# Fitting a nanobody to an IS200-like transposase

How can a binder cover greasy side chains while satisfying the charged ones beside them? That is the problem posed by this site on a transposase IS200-like domain-containing protein from the DPANN group, where helices and strands mix carboxylates with aromatic and aliphatic groups. All structures and binding outcomes here are computed, and none has been tested experimentally.

Target: METKYKHYRNSVGNGLRNVQITTKCRYRMMRKERIATYCKVSIEEACKKHKIEIVILKVLPEHSHLMVDIPRTMSDSKLMQILKGLSAFILFRLCPNLRKRYPKGHFWSDGYFCEGVGVNDFEKVYNYIEKQEEHHGLA

Starting nanobody: EVQLVESGGGLVQPGGSLTLSCAASGFIFSINAMAWYRQAPGKKRELVAFIRANGNANYMDSVKGRFTISRDNAKNSVYLQMNSLRAEDTAVYYCAAFSYREGRKSWGQGTLVTVSS

In silico complex, binder last:
């Protein structure tokens, strides 16, 4: 039920979305700096192909947290298809050895978090994402 | 390295107008959101306005209708047009870049705006 109703929750005229995606089985694959870099690049390329503006992007060991601004014609469902599906496709091209862990090609889990960000909440959401590494204690 | 250089601050009378400029370098300007913040004496630095890479702009309630943020991607510059200035707008104004790859804000040195009769 991640349908068009989530897309329009008090965010009319505002394409900002607070998004979190998690690795399949919550594997901490992105703890490794090389894998985290490939994931970051893959998400960036997927967004570029579809004119999704990235406001902030954090890649954590088992999930990625970002704020994006999407075109008004894009549904939340389509956004998540691009962020999860297309980014995974690009990732496996950059790092084919990941297929050993993910033989079916599903790097991201089925679940996700995606909610609209109101103008008055922009800085709070941004600051929360900015501090993610402090929150999770990554080294 | 990200560099942000503000200019255009000065002394202006209440009801007057002033335009601030911020020249950016050291990052890909056209894909990052930009903002103006301000800090009055004894107060915390506060967001004034922000503008997304696509040009969509938003304003805090205290300045809405009086201030306009804009950007020129060809000149790597962001602007703040301030009209109907009030004494409470007196502050050091800071340009900020939301550097998405670094996952943090970058700051300029600030430019002082004084609104005084």
């Amino acid at each position: 039920m991640e349908t068009k109703y989530k897309h329009y929750r008090n965010s009319v005229g505002n394409g900002l979305r607070n998004v979190q995606i998690t690795t399949k089985c919550r594997y901490r694959m992105m703890r490794k700096e090389r894998i985290a870099t490939y994931c970051k690049v893959s998400i960036e390329e997927a967004c570029k192909k579809h004119k999704i503006e990235i406001v902030i992007l954090k890649v954590l060991p088992e999930h990625s947290h970002l704020m994006v601004d999407i075109p008004r014609t894009m549904s939340d469902s389509k956004l998540m298809q691009i962020l999860k599906g297309l980014s995974a496709f690009i990732l496996f091209r950059l790092c084919p050895n990941l297929r050993k862990r993910y033989p079916k090609g599903h790097f991201w889990s089925d679940g996700y978090f995606c909610e609209g960000v109101g103008v008055n909440d922009f800085e709070k959401v941004y600051n929360y994402i900015e501090k993610q590494e402090e929150h999770h204690g990554l080294a | 390295e990200v560099q942000l250089v503000e200019s255009g601050g000065g002394l202006v009378q209440p009801g007057g107008s002033l335009t601030l400029s911020c020249a950016a370098s050291g990052f890909i300007f056209s894909i990052n959101a930009m903002a103006w913040y301000r800090q009055a004496p004894g107060k915390k630095r506060e967001l004034v306005a922000f503008i997304r890479a696509n040009g969509n702009a938003n304003y805090m309630d205290s300045v809405k209708g009086r201030f306009t943020i804009s950007r020129d991607n060809a000149k790597n510059s962001v602007y703040l047009q301030m009209n109907s200035l009030r004494a409470e707008d007196t502050a050091v104004y800071y340009c900020a870049a939301f550097s998405y790859r670094e996952g943090r804000k970058s700051w300029g040195q600030g430019t002082l705006v004084t609104v005084s009769s």

Numbering is sequential along each chain and follows no antibody scheme. All substitutions are in the binder.

## Mutant 1

Q: Does K105R make the starting binder stickier to the target?

A: Yes, it is predicted to be far stickier, and Arg105 is carried forward. Like lysine, this CDR3 arginine contacts the target's helical Tyr126, Asn127 and Glu130. It also adds a salt bridge to target Glu123, probably because its broad guanidinium group can serve both glutamates.

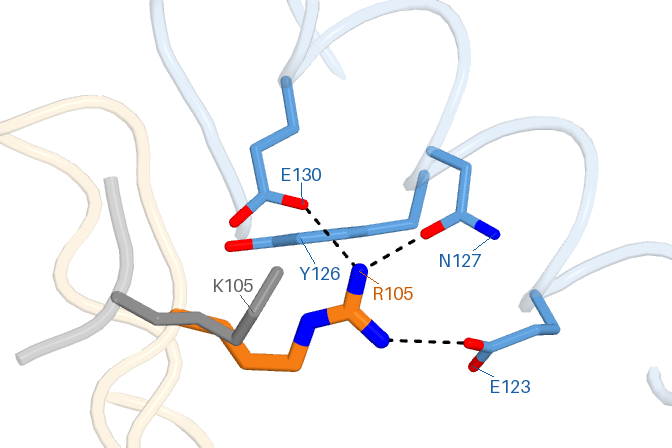
K105R is shown with the old side chain gray, the new one orange, and target Glu123, Tyr126, Asn127 and Glu130 blue. Here and below, any dashes link polar atoms that lie close in one sampled model; the text goes by what most predictions agree on, which may be fewer bonds.

## Mutant 2

Q: Up, down or flat: how do R52K and R105L affect binding?

A: Predicted binding goes sharply down. Previously, CDR2's Arg52 paired with target Asp69, and Arg105 with the helical glutamates. No reliable bound arrangement emerges, so lost charge pairing at binder position 105 is only a possible cause.

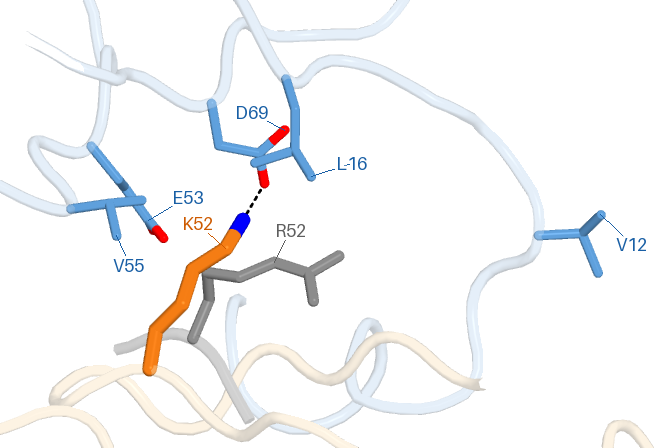
R52K is shown with target Leu16, Glu53 and Asp69.

## Mutant 3

Q: Do I31V, N56Q and F98I make the nanobody bind better?

A: No, it is predicted to bind far worse. CDR1's Val31 makes no lasting contact, while CDR2's Gln56 gains hydrogen bonds to target Asp69 and the Ile70 backbone. In CDR3, Phe98 lay against target Phe122 and Tyr126, but isoleucine reaches only Phe122. The binder shifts, and the lost packing may outweigh the new bonds.

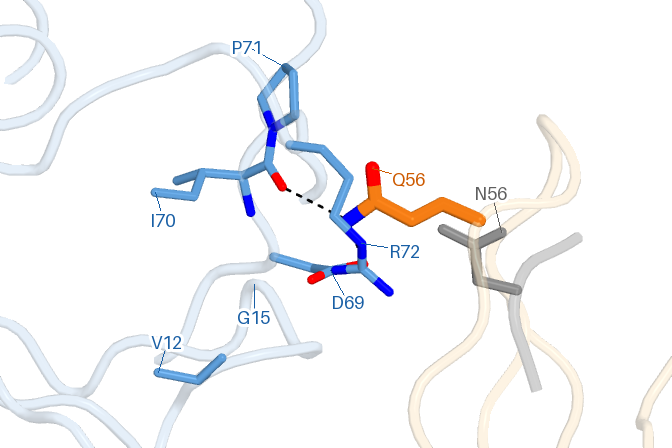
N56Q is shown with target Asp69, Ile70 and Arg72.

## Mutant 4

Q: Will the target be bound less tightly after F98L and R105Y?

A: Yes, much less tightly in the prediction, which cannot place the binder reliably. Both replaced residues gripped the helix around target Tyr126. Tyrosine cannot reproduce Arg105's salt bridges, a plausible cause, though neither substitution is isolated.

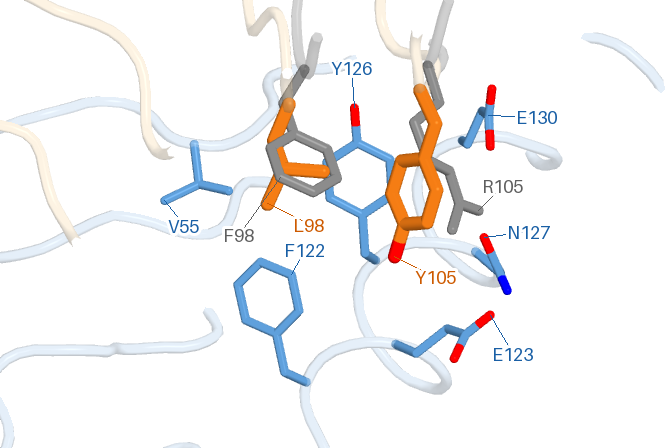
R105Y and F98L are shown with target Phe122, Glu123, Tyr126 and Glu130.

## Mutant 5

Q: How does F50Y with Y100I fare against the best design so far?

A: It is predicted to fare far worse. CDR2's Tyr50 keeps the ring's packing and adds a hydrogen bond to target Asp69. However, CDR3's Ile100 loses contact with target Val55 and Ile56, along with hydrogen bonds to Glu44 and the Leu57 backbone. The binder shifts, perhaps because branched isoleucine fits this strand poorly.

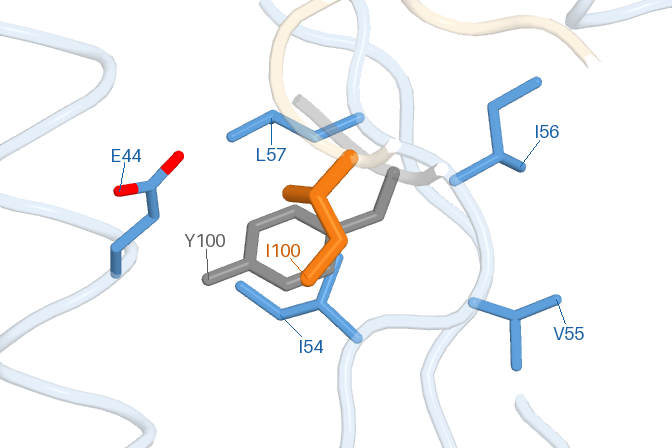
Y100I is shown with target Glu44 and Ile54 through Leu57.

## Mutant 6

Q: Does F50N make this binder stickier?

A: No, it is predicted to be about equally sticky, so Phe50 stays. The smaller, polar asparagine lets go of target Leu16 but still meets Phe122, suggesting that a ring is dispensable here.

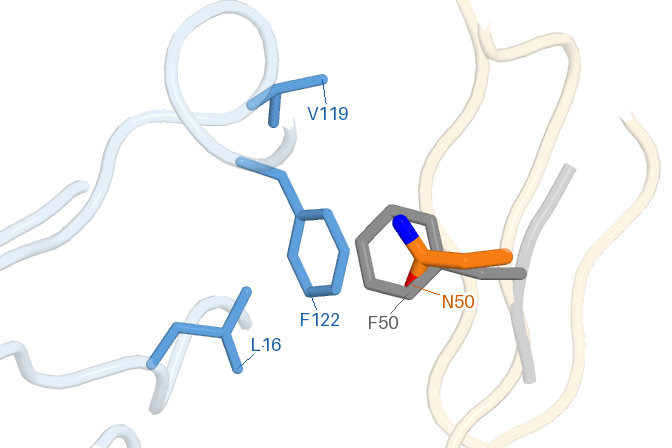
F50N is shown with target Leu16, Val119 and Phe122.

## Mutant 7

Q: Up, down or flat: where does binding go with I28T, N54R and F98P?

A: Far down, by prediction, and the binder sits differently. CDR1's Thr28 now touches target Lys48, and CDR2's Arg54 trades a backbone hydrogen bond to target Glu53 for salt bridges with Glu53 and Asp69. Pro98 loses the packing against target Phe122 and Tyr126, and its constrained backbone may distort CDR3.

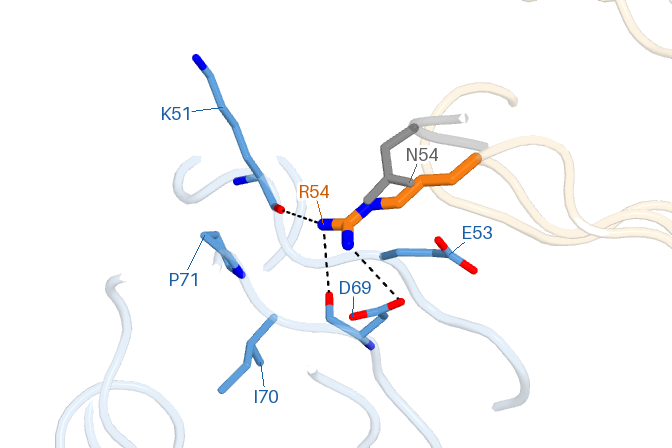
N54R is shown with target Lys51, Glu53 and Asp69.

## Mutant 8

Q: Do N56R and F98L improve binding?

A: Yes, predicted binding rises, and both are carried forward. Where Asn56 only grazed target Asp69, arginine forms a salt bridge and also bonds to the target's Ile70 backbone, despite the positive Arg72 nearby. Leu98 still reaches target Phe122 and Tyr126, so an aliphatic side chain can apparently serve this aromatic pair.

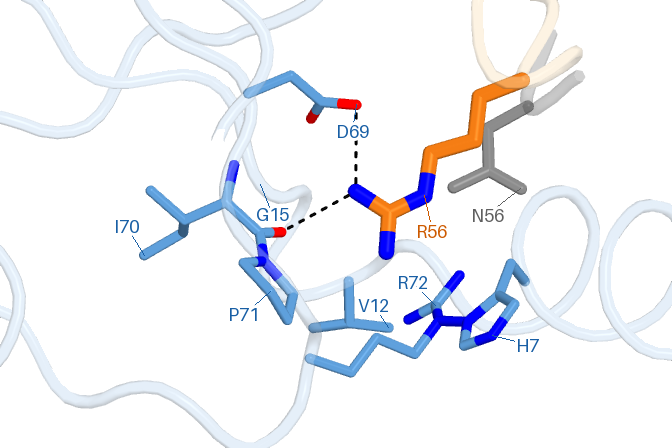
N56R is shown with target Asp69, Ile70 and Arg72.

## Mutant 9

Q: Will the target be held less tightly after R56D and N58Y?

A: Yes, the modelled hold is far weaker. Asp56 loses the arginine's contacts, plausibly repelled by target Asp69. CDR2's Tyr58 keeps contact with target Val119 and gains a hydrogen bond to Asp69, but binder Asn54 loses its own bonds to target Glu53 and Asp69.

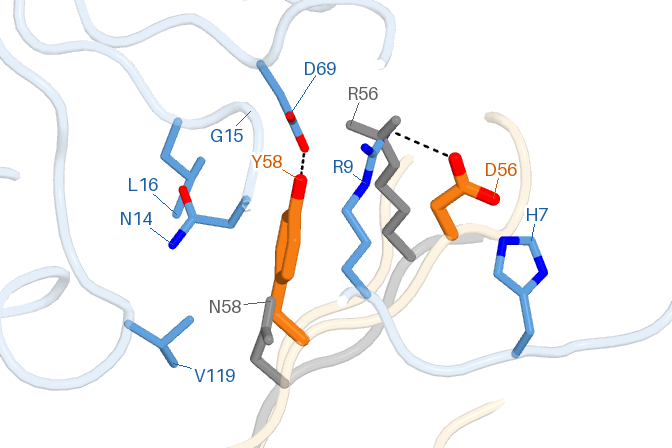
N58Y and R56D are shown with target Asn14, Asp69 and Val119.

## Mutant 10

Q: How does the A53R, L98F and G103D mutant compare with the best design so far?

A: It is predicted to fare much worse. Phe98 packs as leucine did, and CDR3's Asp103 exchanges a backbone hydrogen bond to target Lys58 for a salt bridge. In CDR2, both Arg53 and Asn54 lose their backbone bonds to target Glu53, suggesting that the bulky arginine unsettles this turn.

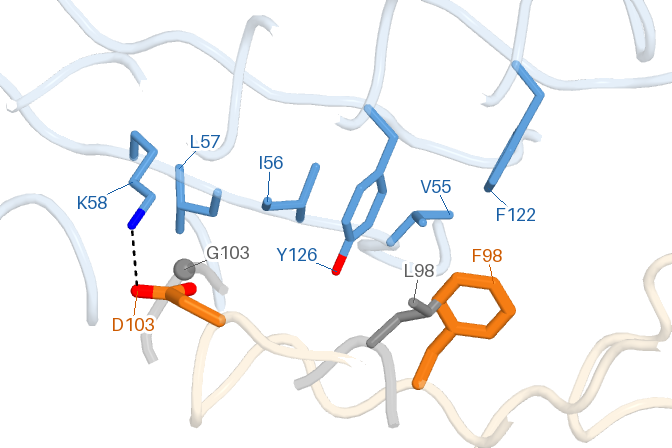
G103D and L98F are shown with target Lys58, Phe122 and Tyr126.

## Mutant 11

Q: Do N54R, R56Y and R105Y make the binder stickier?

A: No, it is predicted to be far less sticky, with no dependable placement. The replaced residues bonded to target Glu53, Asp69, Glu123 and Glu130. Neutral tyrosines cannot form the former salt bridges, which may contribute.

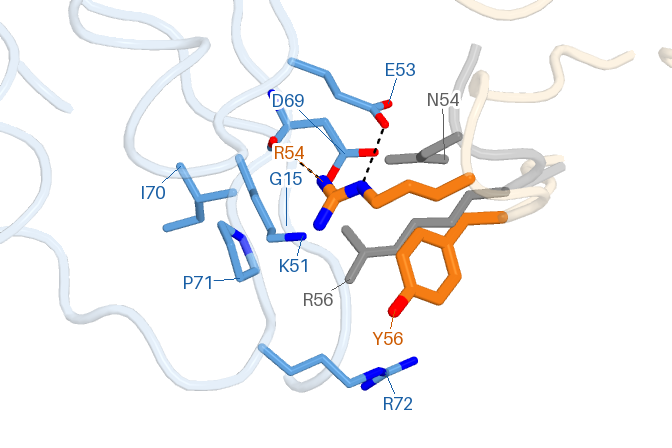
R56Y and N54R are shown with target Glu53, Asp69 and Arg72.

## Mutant 12

Q: Up, down or flat: what do A33K and L98I do to binding?

A: Computed binding falls steeply, and the bound arrangement is uncertain. CDR1's Ala33 only brushed target Glu53, and lysine may not fit there. Isoleucine, branching nearer the backbone than leucine, may also miss target Tyr126, as in mutant 3.

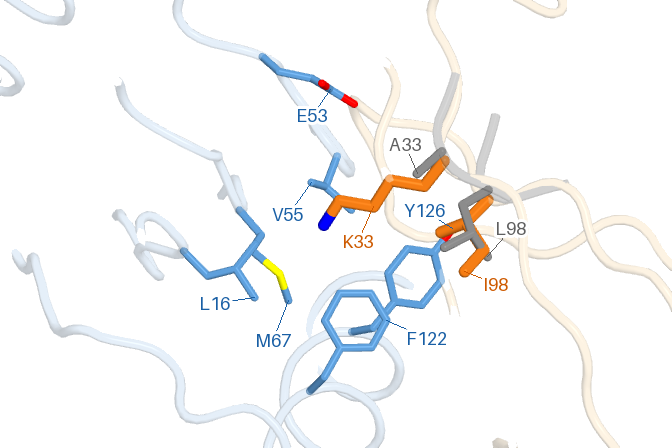
L98I and A33K are overlaid on the earlier design's pose, with target Glu53, Phe122 and Tyr126.

## Mutant 13

Q: Do R52K, Y100I and R101S help the nanobody bind?

A: No, it is predicted to bind worse. Lys52 keeps the salt bridge to target Asp69 but no longer rests on Leu16 or Glu53. In CDR3, Ile100 loses steady contact, and Ser101 gives up a salt bridge with target Glu44 while bonding through its backbone to Lys40. These losses may add up.

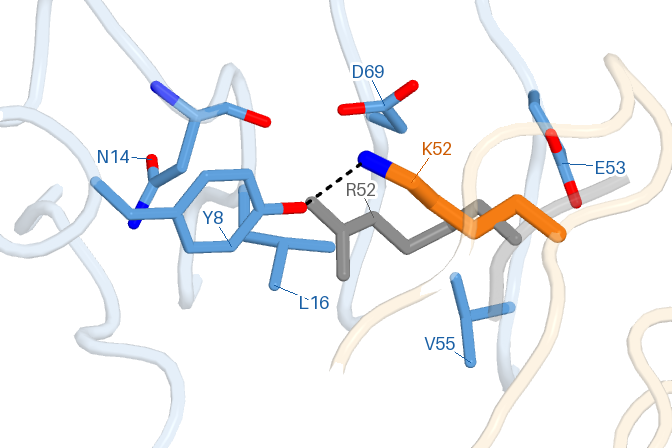
R52K is shown with target Leu16, Glu53 and Asp69.

## Mutant 14

Q: Will the target be bound less tightly after R56N?

A: No, about equally tightly by prediction, and Arg56 stays. Asparagine gives up the bonds to target Asp69 and Ile70 at little cost, perhaps because it also relieves repulsion from target Arg72. This hints that Leu98 contributed to mutant 8's gain.

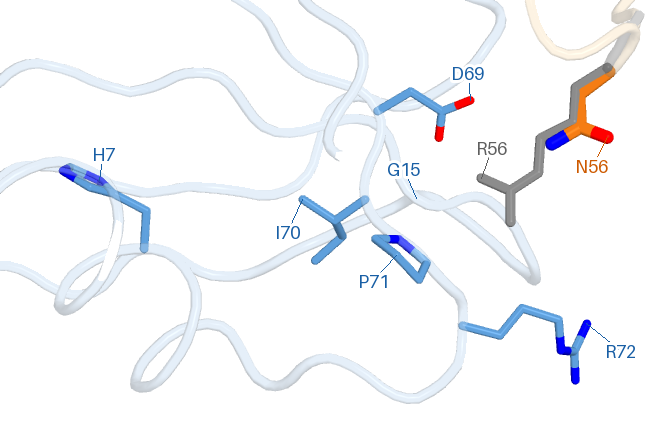
R56N is shown with target Asp69, Ile70 and Arg72.

## Mutant 15

Q: How does I28T with N54R fare against the best design so far?

A: It is predicted to fare about equally, and neither is kept. Binder residue 28 stays out of contact. Arg54 loses asparagine's side-chain hydrogen bonds and approaches the target's positive Lys51, but keeps its backbone bond to Glu53. Although the background differs, this tolerance points to Pro98 as mutant 7's main problem.

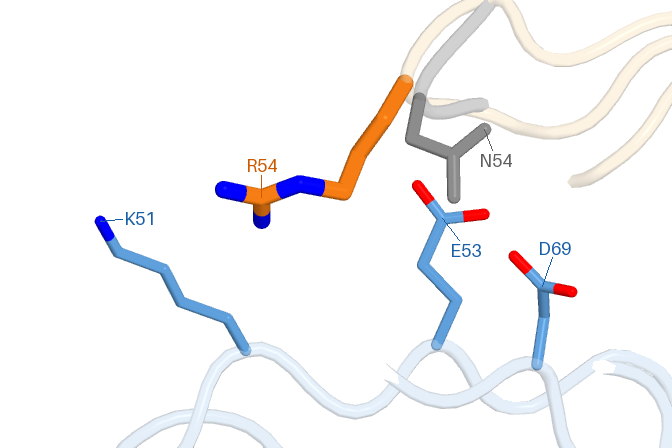
N54R is shown with target Lys51, Glu53 and Asp69.

## Mutant 16

Q: Do G55W and R101K make the binder stickier?

A: No, predicted stickiness is about the same, and neither is kept. CDR2's Trp55, like glycine, finds no lasting partner. Lys101 preserves the salt bridge to target Glu44, suggesting that either positive side chain serves.

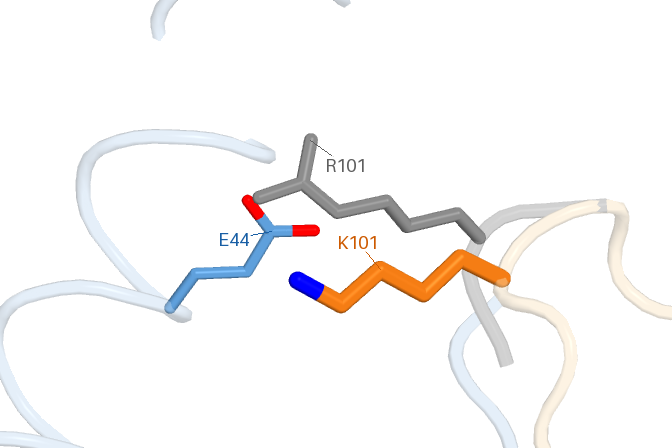
R101K is shown with target Glu44.

## Mutant 17

Q: Up, down or flat: how do R52L, L98Y and Y100A affect binding?

A: Predicted binding goes up, and all three are kept. Leu52 touches target Asp69 without the former salt bridge, and Tyr98 maintains packing against target Phe122 and Tyr126. Ala100 sheds most of tyrosine's packing but still meets target Ile54 and pairs backbone to backbone with Leu57. Its small size may let CDR3 settle against the strand, though no single substitution can be credited.

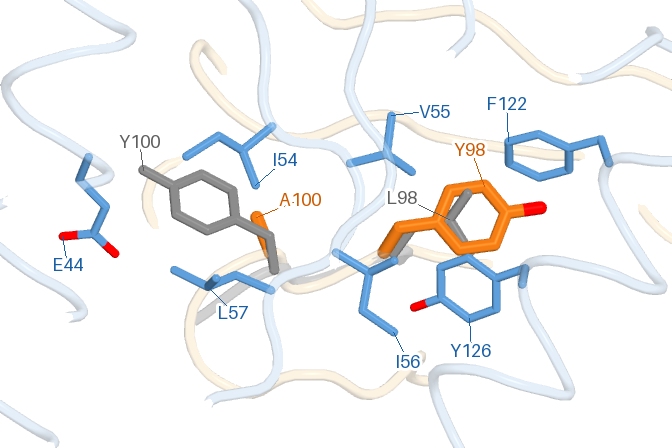
Y100A and L98Y are shown with target Ile54, Leu57, Phe122 and Tyr126.

## What this target wants

Mutant 17 is the best overall and is predicted to bind far better than the start, from which it differs by R52L, N56R, F98Y, Y100A and K105R.

Final nanobody: EVQLVESGGGLVQPGGSLTLSCAASGFIFSINAMAWYRQAPGKKRELVAFILANGRANYMDSVKGRFTISRDNAKNSVYLQMNSLRAEDTAVYYCAAYSAREGRRSWGQGTLVTVSS

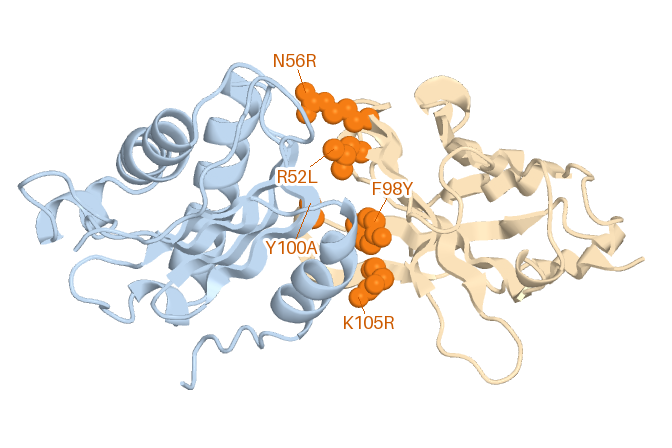
The final complex shows the target in pale blue and the binder in pale orange, with side chains that differ from the start as orange spheres.

The predictions most clearly favor arginine at binder position 105, bridging target Glu123 and Glu130. At binder position 98, they favor a side chain that reaches both target Phe122 and Tyr126, as leucine, phenylalanine and tyrosine do. The binder's framework residues Tyr37, Leu47 and Met60 extend contact along the same helical region.

Elsewhere, the favored designs pair a positive residue at binder position 101 with target Glu44 and keep the backbone of binder residue 54 bonded to target Glu53, a bond that many poorer mutants lose. Alanine at binder position 100 allows backbone pairing with target Leu57. Salt bridges to target Asp69 seem individually optional, as does a ring at binder position 50.

The predictions disfavor binders with leucine or tyrosine at 105, isoleucine or proline at 98, or isoleucine at 100, although each of these appears only alongside other substitutions.